# Fitting a minibinder to a bacterial pleckstrin homology domain

How can a small protein grip a surface where greasy side chains lie among lysines, arginines and exposed backbone? It must cover the hydrophobic patches while compensating any polar groups it takes out of water. Here a 93-residue minibinder faces that problem on a bacterial pleckstrin homology domain-containing protein. All structures and binding effects described are computed, not measured in a laboratory.

Target sequence: MNGEQIEHAYRLVRDAVLFTNRRPILIDKQGLFGKKVEYLSIPYKSVVRFSVESAGHFDLEAELKLWTSGMSNPIQKTFGKAVNIYEVQGLLAEYMGR

Starting binder: SVAIITFDLDGLKPKVKGNVLVVDIADLPKEAREILADLDDDDVEVGEVDEDDVVVVPVVYEDENDNYLVILIAEYDPDEGTVRLRISVVIFN

Each design is made from, and compared with, the best design so far. Residues belong to the binder unless identified as the target's.

## Design 1

Does a design with Leu39 to Glu, Ile71 to Phe and Phe92 to Tyr gain or lose affinity? It is predicted to lose affinity.

Ile71, on strand 7, packs against target Ile6 and Leu18, whereas phenylalanine finds no lasting contact. On strand 8, Tyr92 keeps target Tyr10 and Arg11 but loses Ala9. Loop position 39 only grazes target Lys35 either way. Lost hydrophobic packing may explain the result, though no single mutation can be blamed.

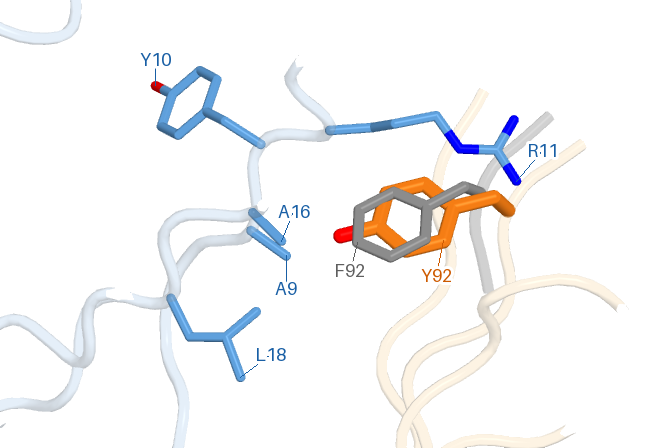
Phe92 to Tyr near target Ala9, Tyr10 and Arg11, with the old side chain gray, the new one orange and target residues blue. The close-ups each come from a single predicted structure, whose polar contacts are dashed; the description keeps to bonds found in a majority of the models.

## Design 2

Does Ile73 to Glu improve binding? No, predicted binding is worse.

On strand 7, isoleucine packs against target Glu4 and Ile6. Glutamate instead makes a salt bridge to target Arg23 and a hydrogen bond to target Tyr39, while lying near the like charge of target Glu4. The binder shifts, and Val60 loses its backbone pairing with target Val37. In this pose, the new bonds apparently cannot repay the losses.

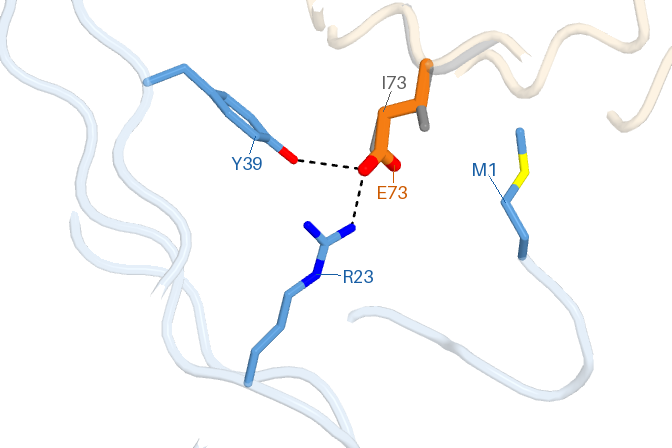
Ile73 to Glu with target Met1, Arg23 and Tyr39, the old binder overlaid on the new pose.

## Design 3

How would you characterise the effect of Ile4 to Val, Glu64 to Tyr and Ile73 to Val? It is strongly unfavourable in the prediction.

No reliable binding arrangement emerges, so only the old contacts offer clues. Ile4, on strand 1, and Ile73 both cover target Ile6, and valine shortens each. Tyrosine cannot replace the salt bridge from loop residue Glu64 to target Lys35. Any of these could contribute.

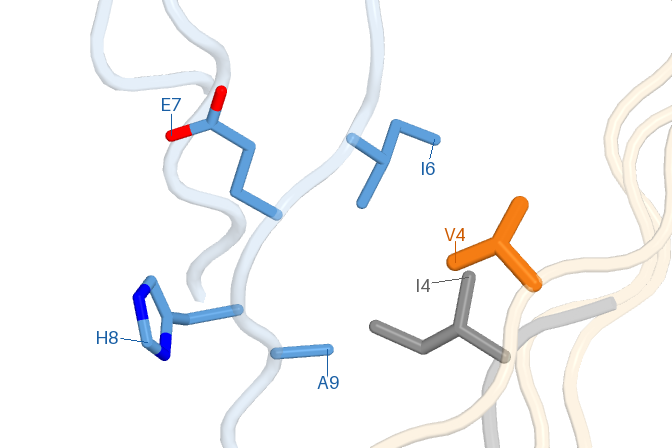
Ile4 to Val beside target Ile6, His8 and Ala9.

## Design 4

How does Phe92 to Val alter the interaction? The predicted interaction is greatly diminished.

Phenylalanine lies across target Ala9, Tyr10 and Arg11; with valine, the binder has no dependable placement. This lone mutation suggests that hydrophobicity is not enough here, and that the patch needs a broad, flat side chain.

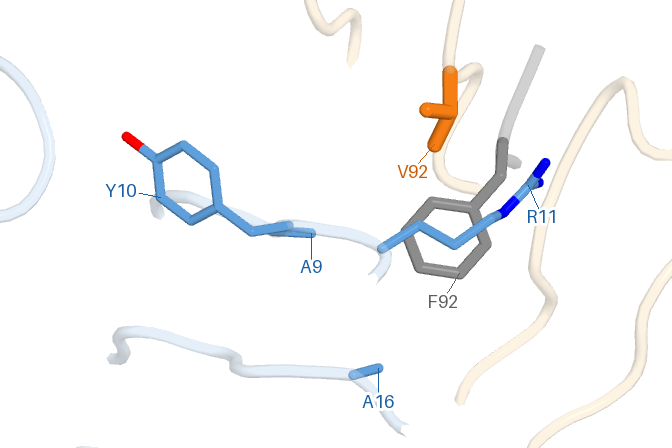
Phe92 to Val beside target Ala9, Tyr10 and Arg11.

## Design 5

True or false: would Val59 to Pro, Glu62 to Ala and Ser88 to Asn outperform the best design so far? True, predicted binding improves, and all three are carried forward.

On strand 6, Ala62 gives up glutamate's packing and salt bridge with target Lys29 but keeps the backbone bond to target Lys35. Loop residue Pro59 touches target Lys36 less than valine does, and Asn88, on strand 8, still packs against target Ile6. The binder shifts, Thr6 gains a hydrogen bond to target Gln5, and Asp38 forms a salt bridge to target Lys35. The benefit may come from this resettling.

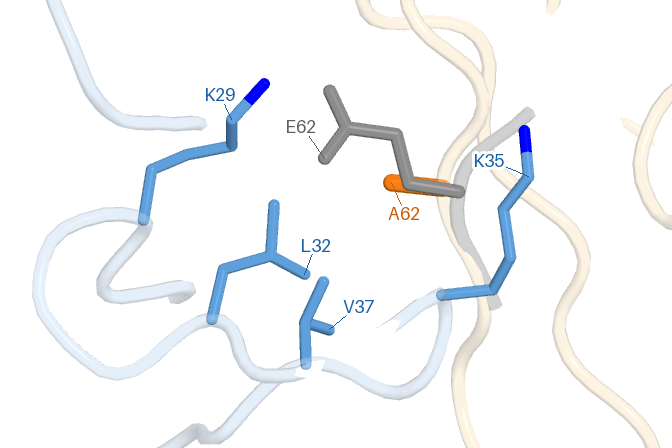
Glu62 to Ala near target Lys29, Lys35 and Val37.

## Design 6

Is affinity gained or lost with Glu45 to Asp, Val60 to Leu and Asn65 to Val? It is lost, according to the prediction.

The pose shifts. On strand 4, the shorter Asp45 drops the salt bridge to target Lys36. On strand 6, Leu60 loses valine's packing against target Val37 and Tyr39, along with the backbone pairing. Leucine branches farther from the backbone and may fit this strand less well. Loop position 65 loses only a glancing contact with target Arg11.

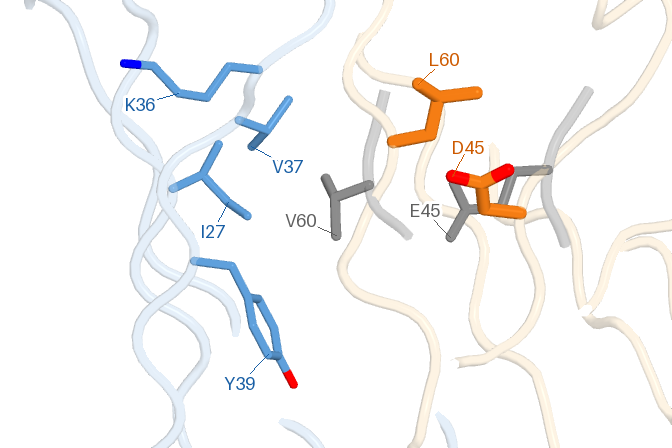
Val60 to Leu and Glu45 to Asp with target Lys36, Val37 and Tyr39.

## Design 7

Do Pro58 to Leu, Tyr61 to Trp and Glu75 to Thr improve binding? No, they are predicted to make it worse.

Loop position 58 loses its packing against target Arg23 and its backbone bond to target Tyr39. Tyr61, on strand 6, rests on target Lys35 and Lys36, but in the shifted pose tryptophan meets target Ala16, Lys29 and Leu32. The larger ring may help displace the binder. Position 75 has no stable contact before or after.

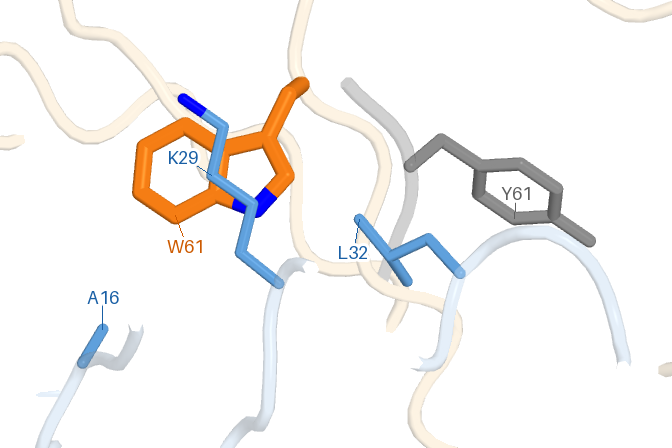
Tyr61 to Trp with target Ala16, Lys29 and Leu32, the old binder overlaid on the new pose.

## Design 8

What is the effect of Leu39 to Ile, Tyr61 to Phe and Phe92 to Leu? It is very unfavourable: predicted binding suffers greatly.

As the binder shifts, position 39 leaves target Lys35, and Phe61 merely brushes that lysine and loses target Lys36. Leu92 retains only target Arg11. This fits a need for a ring at 92, although the other mutations may share the cost.

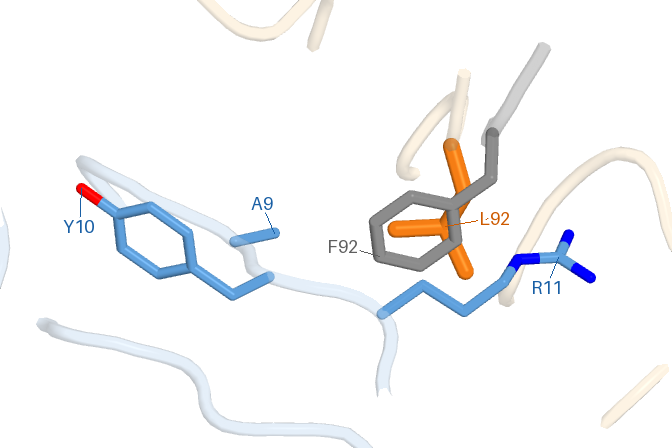
Phe92 to Leu beside target Ala9, Tyr10 and Arg11.

## Design 9

How does Asp43 to Glu alter the interaction? It enhances the predicted interaction, and the mutation is kept.

Neither side chain at this strand 4 position holds a contact with the target. Elsewhere, Pro59 now packs against target Lys36, and Leu72 against target Gln5 and Ile6. The effect seems indirect, and the contacts do not reveal how it arises.

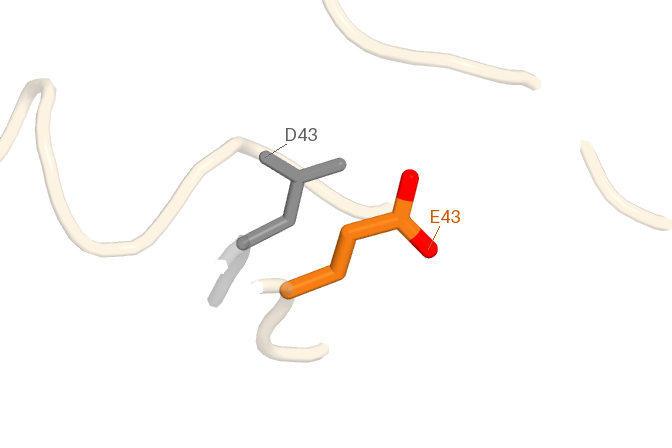
Asp43 to Glu, with no target residue close enough to draw.

## Design 10

True or false: would Asp53 to Gly, Val60 to Ile and Ile73 to Glu beat the best design so far? True, in the prediction, and all three are carried forward.

Ile60 keeps valine's contacts, and its extra carbon may be what brings in target Ile27. Position 73, which by now packs only against target Met1, gains hydrogen bonds to the backbone of target Asn2, Gly3 and Glu4, despite the nearby negative charge. Position 53, on strand 5, stays off the interface.

Glu73 has different partners here than in design 2, so its value plausibly depends on the pose. Its own share of the gain is unknown.

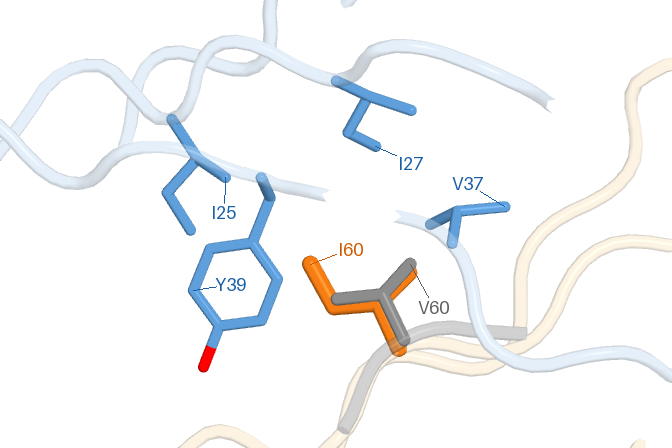
Val60 to Ile among target Ile27, Val37 and Tyr39.

## Design 11

Does affinity rise or fall with Ile35 to Val, Ile60 to Val and Asn88 to Leu? Predicted affinity falls sharply.

Val60 keeps the same partners as isoleucine, and position 35, in the helix, has no lasting contact either way. Asn88 by now hydrogen-bonds to target Gln5 and the backbone of target Ile6. Leucine keeps the packing on that isoleucine but can make neither bond, and Thr6 also loses target Gln5. This broken polar network is a plausible, though unisolated, cause.

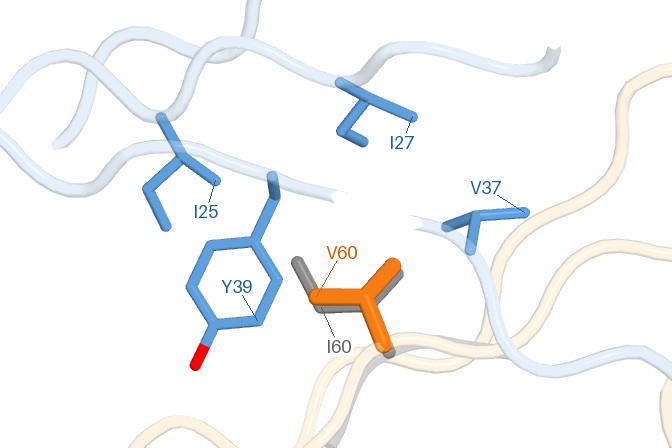
Ile60 to Val among target Ile27, Val37 and Tyr39.

## Design 12

Do Ile60 to Pro, Glu64 to Asp and Asn88 to Gln improve binding? No, predicted binding is far worse.

Pro60 loses target Ile27. It keeps a backbone bond to target Val37, but proline has no amide hydrogen to donate and generally suits strands poorly. The longer Gln88 still bonds to the backbone of target Ile6, yet only packs against target Gln5. Position 64 makes no stable contact in either form.

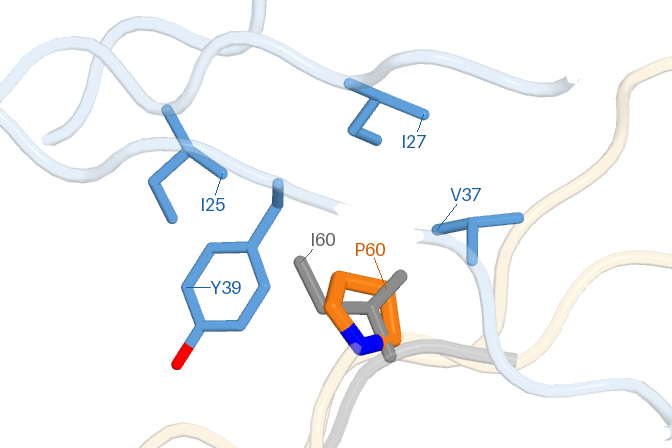
Ile60 to Pro among target Ile27, Val37 and Tyr39.

## Design 13

How would you characterise Glu64 to Asp alone? It is neutral, with predicted binding about the same.

This loop position no longer has its original salt bridge, so shortening it removes no contact. The loss in design 12 therefore probably comes from Pro60, Gln88 or both.

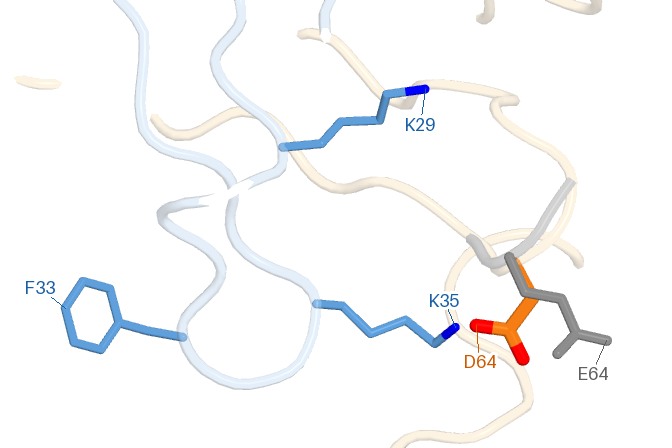
Glu64 to Asp near target Lys29, Phe33 and Lys35.

## Design 14

How does Val57 to Ile alter the interaction? It leaves the predicted interaction essentially unaltered.

Both residues only skim target Tyr39 from a loop. The added carbon apparently finds no further surface to cover.

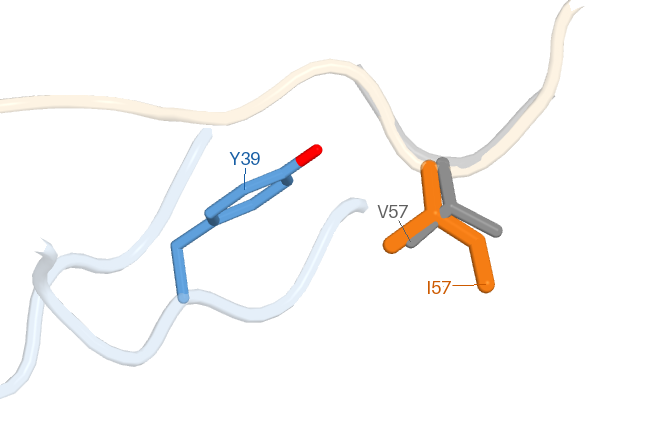
Val57 to Ile beside target Tyr39.

## Design 15

True or false: would Glu64 to Arg outperform the best design so far? False, the two are predicted to roughly tie.

Neither residue engages the target consistently. Even reversed charge matters little in this pose, probably because the side chain stays in water.

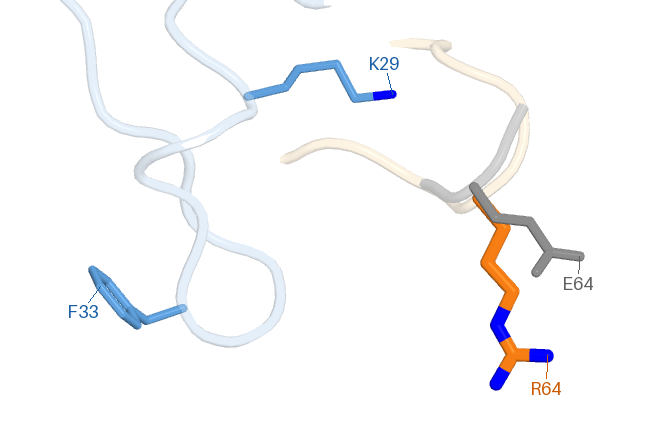
Glu64 to Arg near target Lys29 and Phe33.

## Design 16

Does Leu39 to Val gain or lose affinity? Neither; predicted affinity hardly changes.

Leucine packs against target Gly34, while valine just touches target Lys35. This loop contact appears to contribute little.

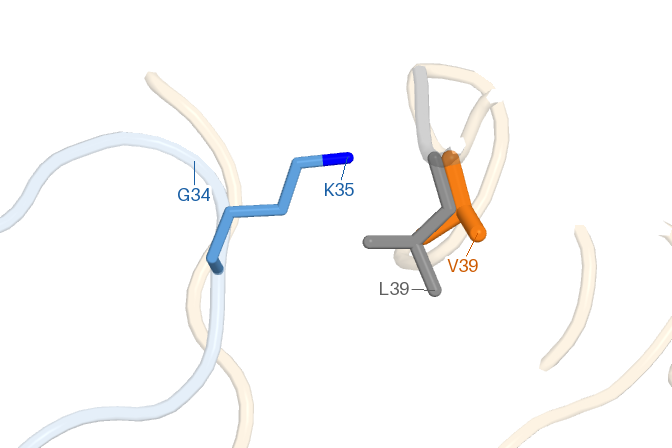
Leu39 to Val beside target Gly34 and Lys35.

## What the target wants

Design 10 is the best overall, with a confidently modelled interface and predicted binding far better than the start. It carries Asp43 to Glu, Asp53 to Gly, Val59 to Pro, Val60 to Ile, Glu62 to Ala, Ile73 to Glu and Ser88 to Asn.

Final binder: SVAIITFDLDGLKPKVKGNVLVVDIADLPKEAREILADLDDDEVEVGEVDEDGVVVVPPIYADENDNYLVILEAEYDPDEGTVRLRINVVIFN

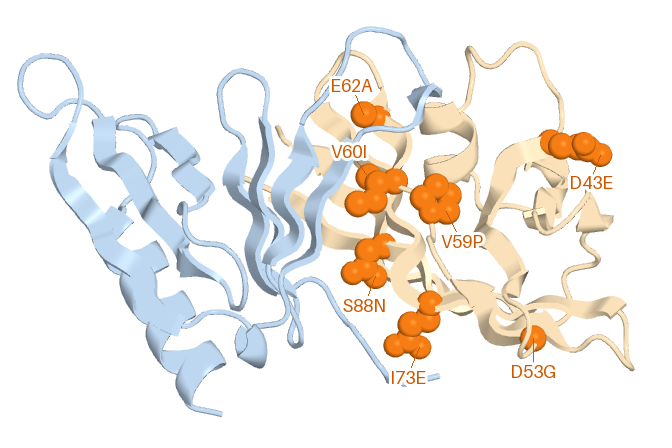
The final complex, with the target pale blue, the binder pale orange and side chains that differ from the start shown as orange spheres.

The predictions favour a strand paired through positions 60 and 62 with the backbone of target Val37 and Lys35. They favour isoleucine at 60 against target Ile27, Val37 and Tyr39, with Tyr61 resting on the target's lysines and Glu45 reaching target Lys36. The clearest single preference is phenylalanine at 92, across target Ala9, Tyr10 and Arg11.

Near the target's N-terminus, the favoured arrangement puts hydrophobic Ile4, Val70 and Leu72 around target Ile6, with Thr6 and Asn88 hydrogen-bonding to target Gln5. Glutamate suits 73 in the pose where it reaches the target's N-terminal backbone.

The predictions argue against an aliphatic residue at 92 and against mutations that disrupt the strand pairing. Leucine or proline at 60, and leucine or glutamine at 88, also look risky, though each appears only alongside other mutations. Positions 39, 57 and 64 tolerate the single mutations tried in the final design, with no predicted gain.